# A nanobody against a Gemmata sigma-70 domain protein

The target is an RNA polymerase sigma-70 region 2 domain-containing protein from Gemmata, with the sequence: MIDTGTELDRYRPLLRLHVRQLQLGRLYRARFDSSDVVQESLLRAFRGIDQVRGRSEAELVGWLQKVVAHTVIDLVREHSAAKRDPGLERTLCDAVDDDETPLGAYLTATEPGPSAQAVRKEELLCLAAALDRLPEAERDAVIAHYILELPLAETATRLGRTTRGVGGLLFRGKRRLSALLAAPEDLA

The starting binder is a 118-residue nanobody: EVQLQESGGGLVQAGGSLRLSCAASGSISSKYVMGWYRQAPGKQREVVAVINNDGSTFYVDSVKGRFTISRDNAKNTVYLQMNSLKPEDTAVYYCNVANGYRNEDEEWGKGTLVTVSS

Predicted starting complex, target first:
């Protein structure tokens, strides 16, 4: 069971991961400040926490992904003329379907049982915490290429970098991430 | 339909205190989360504090330790005790009720002005 209020703060790395995967992925053409979205998502999660009270932590993690998606949609609609870009409007509608992203697919894969779901959630939280500890450029490259599975050329385009530059970021980011995940007690 | 009535705003010197009140009336759910937001001139509206019906709270960092939100569920009233006020706290303060995480789940008051002079 998850306590409300300040204990939602421990999910900040997860919220950042969800926001950034949308920002580099399906909502690449939309412009929004990821820090603003994370803060708004925490507030919205707090306001809606009764919708998930009494559910498992794995269900809370999945629910937070939906909160982030709706938050991004609302903020982008408030700040942009989404009506002038029908492709963007369709993309915004699709962003709430977490089964269509690699992270969403990981969360909704065939359920083996409560113990296996707890392990997947812990792995995701550890991954999010480790990604938070990477330099931003390395984190973005890892998210775009390894989590979103974008080809190297597309990763470079979305990050405004050369493919050689992205290769360096991926090499260093992967090494740093591996080290952090090997010593999970340092992530707490 | 929910109607929100704020009170308690005014002019106060830096270091002073004010207490804002907001009564909610009409068709209000027992699950409503109540809160205070503020908007300074030329800035976007920002959250100040929010309180769930079970008493759990959320505060923006800039007011932690200085402001206290509380509610009286029997009266459907939310309070904001503001201590150690600073000129940067000057804003129109809005009462808010929400029954979910979506924008369409919210209702807003008309606002009450708080001015903190140096």
């Amino acid at each position: 069971m998850i306590d409300t209020g300040t204990e939602l703060d421990r999910y900040r790395p997860l919220l950042r991961l969800h926001v950034r995967q949308l920002q580099l992925g399906r909502l690449y053409r939309a412009r929004f400040d990821s820090s603003d979205v994370v803060q708004e998502s925490l507030l919205r999660a707090f306001r809606g926490i009764d919708q998930v009270r009494g559910r498992s932590e794995a269900e809370l993690v999945g629910w937070l992904q939906k909160v982030v998606a709706h938050t991004v949609i609302d903020l982008v609609r408030e700040h942009s003329a989404a009506k002038r870009d029908p492709g963007l409007e369709r993309t915004l509608c699709d962003a709430v379907d977490d089964d269509e992203t690699p992270l969403g697919a990981y969360l909704t894969a065939t359920e083996p049982g409560p113990s296996a779901q707890a392990v997947r959630k812990e792995e995701l939280l550890c991954l999010a915490a480790a990604l938070d500890r990477l330099p931003e450029a390395e984190r973005d490259a890892v998210i775009a290429h390894y989590i979103l599975e974008l080809p190297l050329a597309e990763t470079a385009t979305r990050l405004g970098r050369t493919t050689r530059g992205v290769g360096g970021l991926l090499f260093r980011g992967k090494r740093r991430l591996s080290a952090l995940l090997a010593a999970p007690e340092d992530l707490a | 339909e929910v109607q929100l009535q704020e009170s308690g705003g005014g002019l106060v010197q830096a270091g002073g205190s004010l207490r804002l009140s907001c009564a909610a009336s009409g068709s209000i759910s027992s699950k409503y989360v109540m809160g205070w937001y503020r908007q300074a001139p030329g800035k976007q509206r920002e959250v100040v504090a929010v309180i769930n019906n079970d008493g759990s709270t959320f505060y923006v960092d800039s007011v932690k330790g200085r402001f206290t939100i509380s509610r009286d569920n029997a009266k459907n009233t939310v309070y904001l005790q503001m201590n150690s006020l600073k000129p940067e706290d000057t804003a129109v303060y809005y009462c808010n009720v929400a029954n979910g995480y979506r924008n369409e789940d919210e209702e807003w008051g008309k606002g009450t002005l708080v001015t903190v002079s140096s």

The site is mostly helical. The nanobody's CDR2 and nearby framework cover target L43 and F46, while CDR3 lies against target R44, R47, W63, V67 and H70. Residues are numbered sequentially along each chain, not by an antibody scheme, and all mutations are in the binder. Structures and outcomes alike are computed rather than measured, with each candidate judged by how a model rates its interface.

## CDR3 and its neighbours on the target helices

The first candidate, R102K, is predicted to destabilize the complex. Binder R102 rests against target H70, whereas lysine finds no lasting partner. Both are positively charged, so the difference may lie in arginine's reach and flat guanidinium group. The starting design remains the running best.

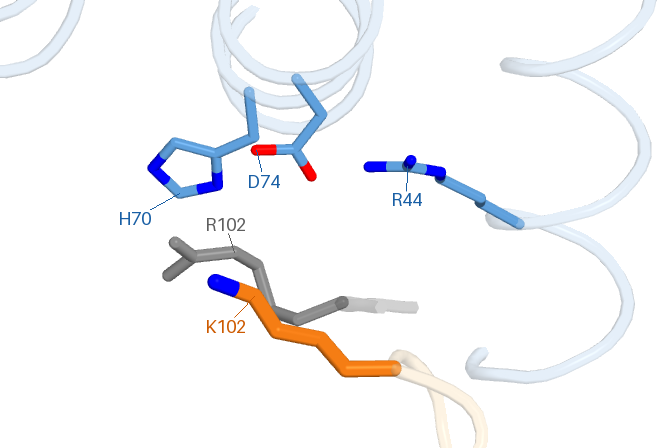
R102K near target R44, H70 and D74, with the old side chain gray, the new one orange and target residues blue. The close-ups each come from a single predicted structure, whose polar contacts are dashed; the text counts only contacts that most of the models share.

With S56N/Y101W/E106Q, the modelled interaction gets stronger. W101 gives up tyrosine's hydrogen bond to target H70 but keeps the packing against R44, W63, V67 and H70 and the backbone hydrogen bond to R47. It also reaches K66, suggesting that the larger ring covers this patch more fully.

Binder Q106 replaces a salt bridge to target R47 with a hydrogen bond. N56 loses serine's hydrogen bond to target T4 and lies against T6 and F46. No mutation can be credited individually, and all three pass into the new running best.

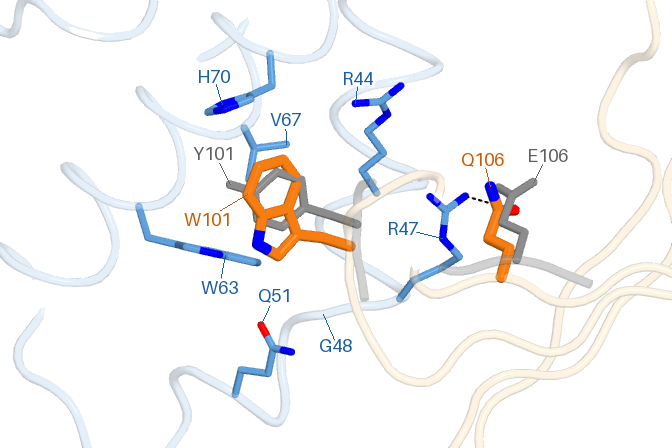
Y101W and E106Q among target R44, R47, W63, V67 and H70.

G100L is expected to be a much weaker binder. G100 only grazes target R47, G48 and Q51, and with leucine the model cannot place the nanobody reliably. The loop may pass too close to the helix for a bulky side chain, or may need a backbone shape that favors glycine.

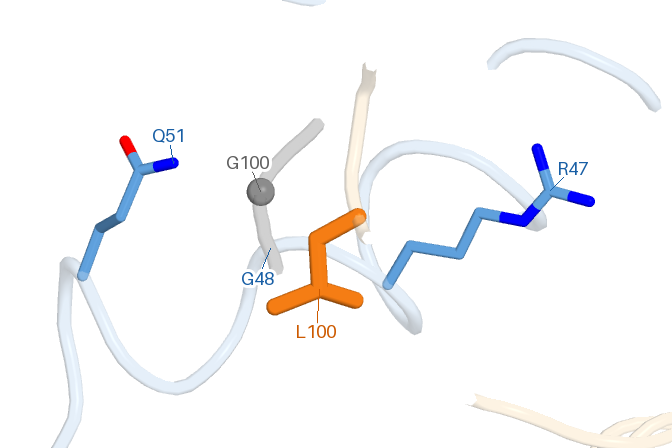
G100L beside target R47, G48 and Q51.

For V33D/W101Y/Q106D, the modelled interface deteriorates. D33 loses valine's packing on target F46 and only brushes R47, while Y101 holds no stable contact. D106 does form a salt bridge to target R47, and the nanobody shifts, pairing its D61 with target R12 and its K64 with target D9. These charge pairs apparently cannot replace the lost packing. Tyrosine sat well at 101 in the starting design, so its detachment probably reflects the combination.

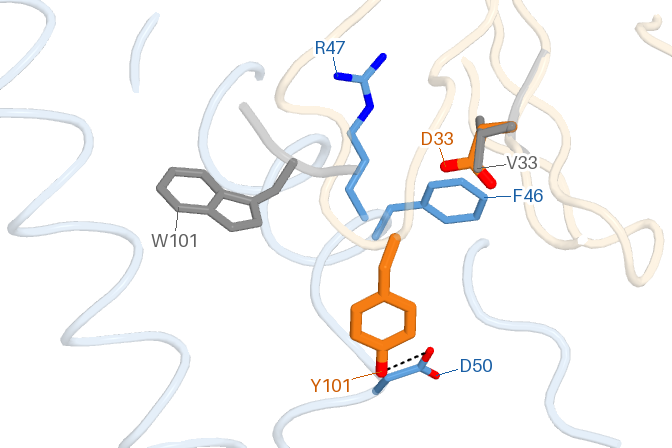
W101Y and V33D with target F46, R47 and D50, the old binder laid onto the new pose.

## CDR2 and CDR1 around target F46 and D50

F58V is predicted to stabilize the complex. In the running best, binder F58 contacts target I2 and L43. Valine keeps I2 and trades L43 for T4 and F46. Elsewhere, the backbone of binder D61 now hydrogen-bonds to that of target M1, and binder Q44 bonds to target H79. A smaller hydrophobic side chain plausibly lets the target's N-terminal segment settle closer. This candidate becomes the running best.

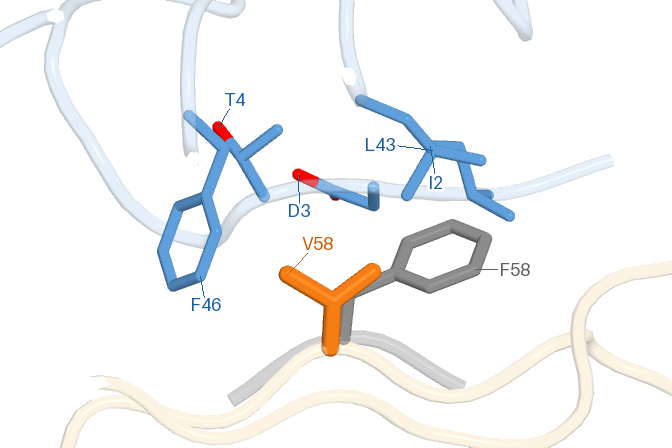
F58V among target I2, D3, T4, L43 and F46.

N52S leaves the modelled interaction essentially unchanged. Serine lies against target F46 as asparagine does, so either small polar residue seems to serve. The hydrogen bond from binder Q44 to target H79 disappears without evident cost, suggesting that it contributes little. N52 is retained.

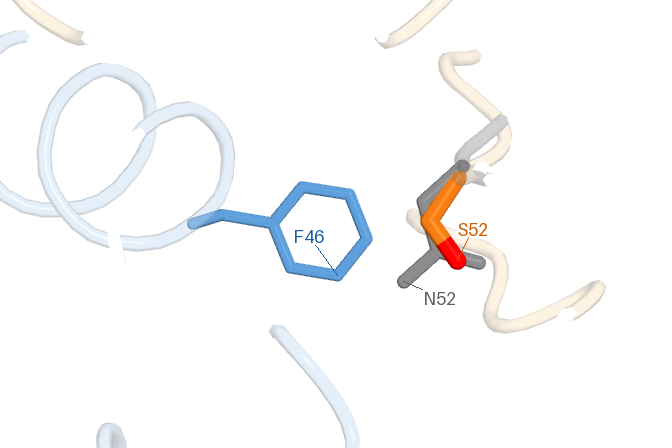
N52S next to target F46.

K31M is about level with the running best by the score. Binder K31 touches target D50, while methionine has no persistent contact. Although lysine and aspartate carry opposite charges, this contact appears dispensable. K31 stays.

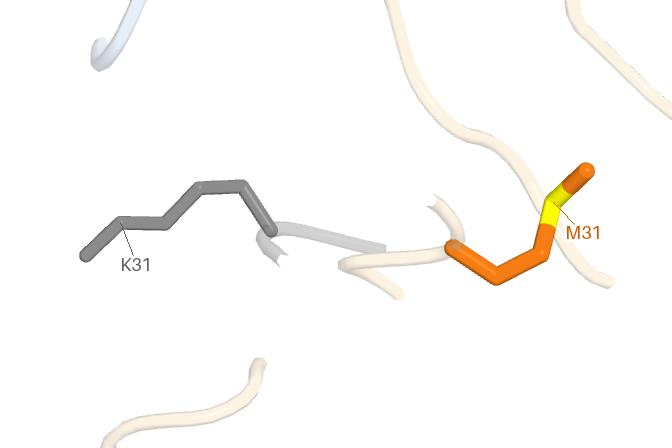
K31M, with the old binder laid onto the new pose and no target residue close enough to be drawn.

## CDR3 and CDR2 along the basic face of the site

Y59V/R102I/N103D is predicted to destabilize the complex severely. Binder Y59 only skims target M1 and I2, but R102 hydrogen-bonds to target H70 and N103 to target R44. The candidate has no reliable placement, so its contacts cannot be read. Isoleucine cannot reproduce arginine's hydrogen bond, which makes it one suspect among the three changes.

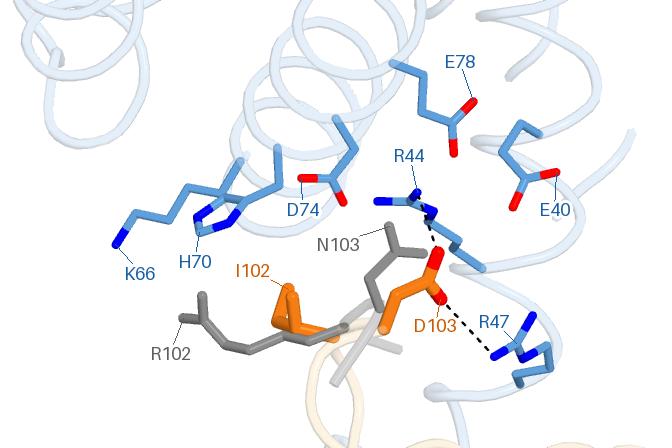
N103D and R102I near target R44, K66, H70, D74 and E78.

With G100A, the modelled interface deteriorates sharply. Only a methyl group is added where the binder passes target R47, G48 and Q51, yet the model again finds no dependable arrangement. Together with the leucine result, this suggests that the loop, in this setting, has very little room or needs glycine's flexibility.

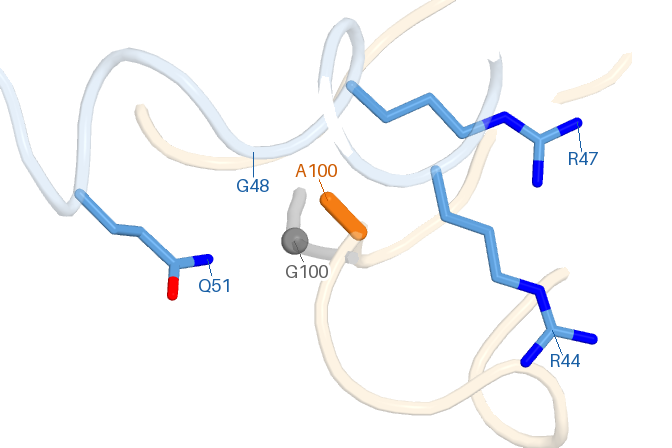
G100A beside target R44, R47, G48 and Q51.

R102L is far inferior by the score. Leucine removes a positive charge from beside target K66 and packs against K66, V67 and H70, but it cannot hydrogen-bond to H70. Its neighbour W101 loses both its packing on target R44 and its backbone bond to R47, and new hydrogen bonds from binder N96 and N99 do not make up the difference. Since lysine also falls short, arginine's particular shape and bonding may help to seat the loop.

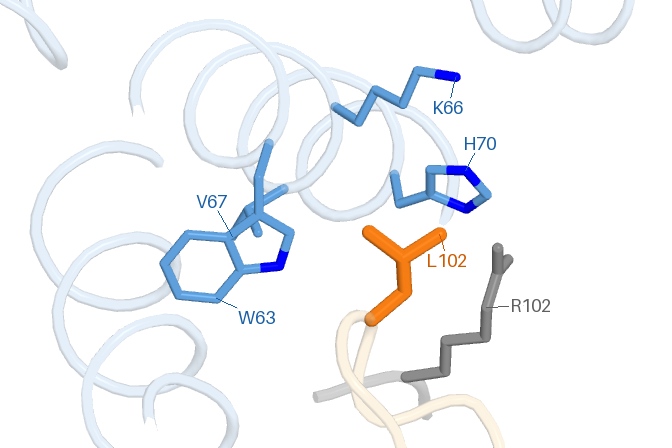
R102L against target W63, K66, V67 and H70.

The modelled interaction gets weaker with N56R/A98W/N99Y. R56 still lies on target F46, Y99 keeps the backbone hydrogen bond to target Q51, and W98 presses on target R47, which alanine hardly reached. However, binder N103 loses its bond to target R44, and Q106 no longer packs on R47. The added bulk may displace the rest of CDR3, though no single mutation can be blamed.

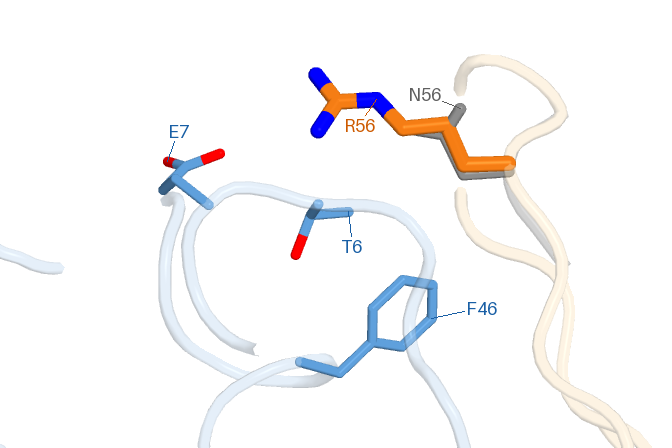
N56R near target T6, E7 and F46.

N103L makes no appreciable difference to the predicted stability of the complex. Leucine exchanges asparagine's hydrogen bond to target R44 for packing on target D74. The backbone bond from binder W101 to target R47 and the packing of Q106 on R47 also lapse, so the loop seems to tolerate some adjustment. Loss of that backbone bond is therefore unlikely to explain the R102L result by itself. N103 is kept.

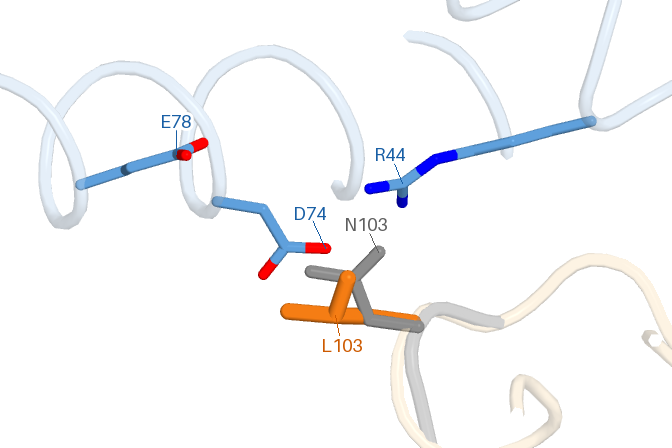
N103L near target R44, D74 and E78.

## The three loops around target F46, R47 and Q51

V33A/A98S/G100A is expected to be a weaker binder. A33 keeps contact with target R47 but no longer reaches F46. S98 sits at the fringe of R47, as alanine did, and A100 lightly touches target R47 and Q51. Alanine at 100 can thus be accommodated in this combination, though the contacts do not show why. Either it or the lost F46 packing could account for the decline.

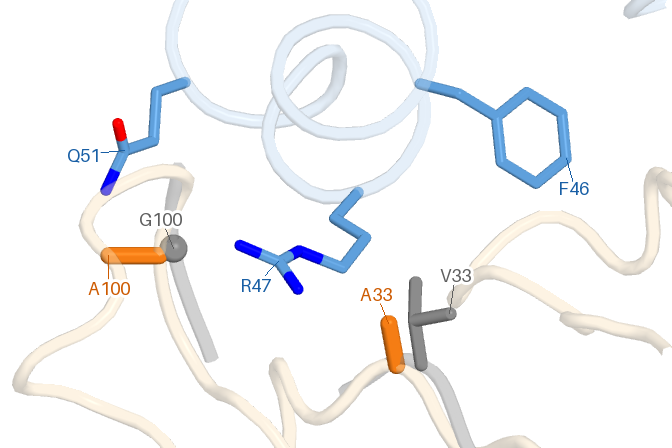
V33A and G100A with target F46, R47 and Q51.

For N52F/Y59R/N99F, the modelled interface deteriorates greatly. In the running best, binder N52 lies on target F46, Y59 grazes target M1 and I2, and the backbone of N99 bonds to target Q51. The candidate cannot be positioned with confidence. Crowding by the new aromatic rings is possible, but so is a need for Y59, which is also replaced in Y59V/R102I/N103D.

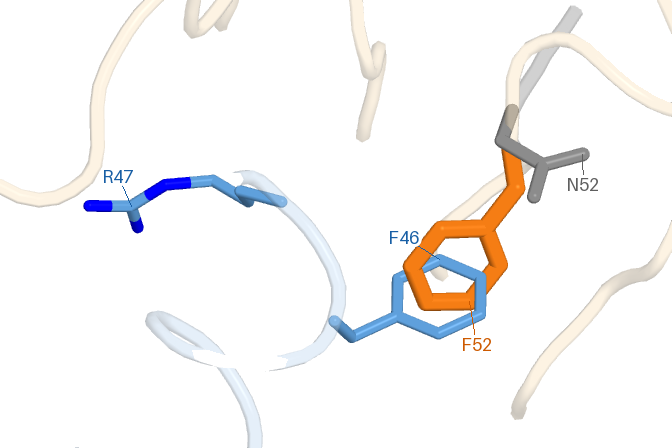
N52F beside target F46 and R47, the variant laid onto the earlier design's pose.

T57N/N99S/N103S is expected to bind about as well as the running best. N57, like threonine, makes only glancing contact with target T4 and F46. S99 preserves the bond to target Q51, as expected for an interaction made by the backbone. S103 loses the hydrogen bond to target R44, again suggesting that it is optional. None of these mutations is carried forward.

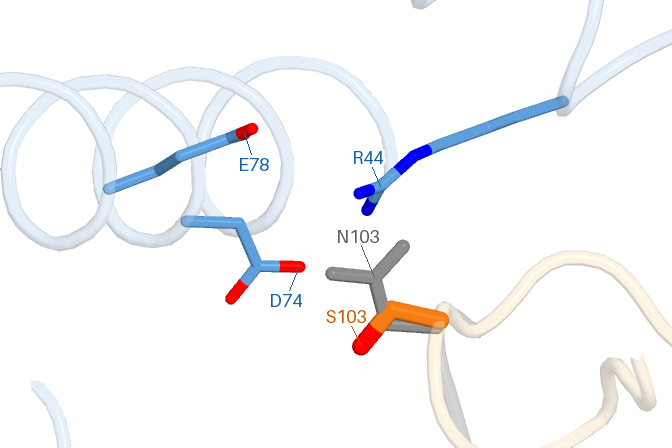
N103S near target R44, D74 and E78.

## The resulting complex

The best design overall is S56N/F58V/Y101W/E106Q. It is predicted to be a much stronger binder than the start, although confidence in its modelled interface is only moderate.

Its sequence is: EVQLQESGGGLVQAGGSLRLSCAASGSISSKYVMGWYRQAPGKQREVVAVINNDGNTVYVDSVKGRFTISRDNAKNTVYLQMNSLKPEDTAVYYCNVANGWRNEDQEWGKGTLVTVSS

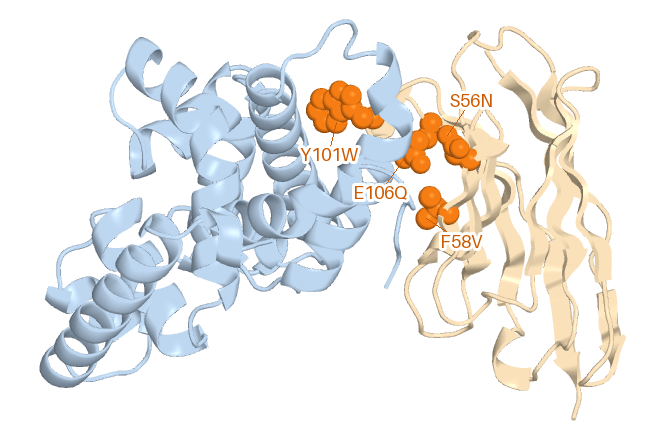
The whole final complex, with the target pale blue, the binder pale orange and the side chains that differ from the start as orange spheres.

## What this target wants from a binder

The predictions favor a binder that covers two patches. At target L43, F46 and the N-terminal I2 and T4, they favor compact hydrophobic side chains: valine rather than phenylalanine at binder position 58, alongside V33, V47 and V50. Small polar residues fit beside F46 at 52 and 56.

At target R44, W63, K66, V67 and H70, the predictions favor a broad aromatic ring at binder position 101, flanked by glycine at 100 and an arginine at 102 that reaches H70. Neutral Q106 serves opposite target R47, although its benefit, like those of W101 and N56, is seen only in combination. Binder positions 31, 57 and 103 appear more permissive, as does 99 for a small side chain.

The changes to avoid are adding a side chain at 100 and replacing R102. Combinations that remove V33, replace Y59 or add bulk at 52, 98 or 99 also fare poorly, with the individual causes unresolved. Extra salt bridges or packing contacts are not enough to improve the predicted binding when they come with a disturbed fit of CDR3 against the helices.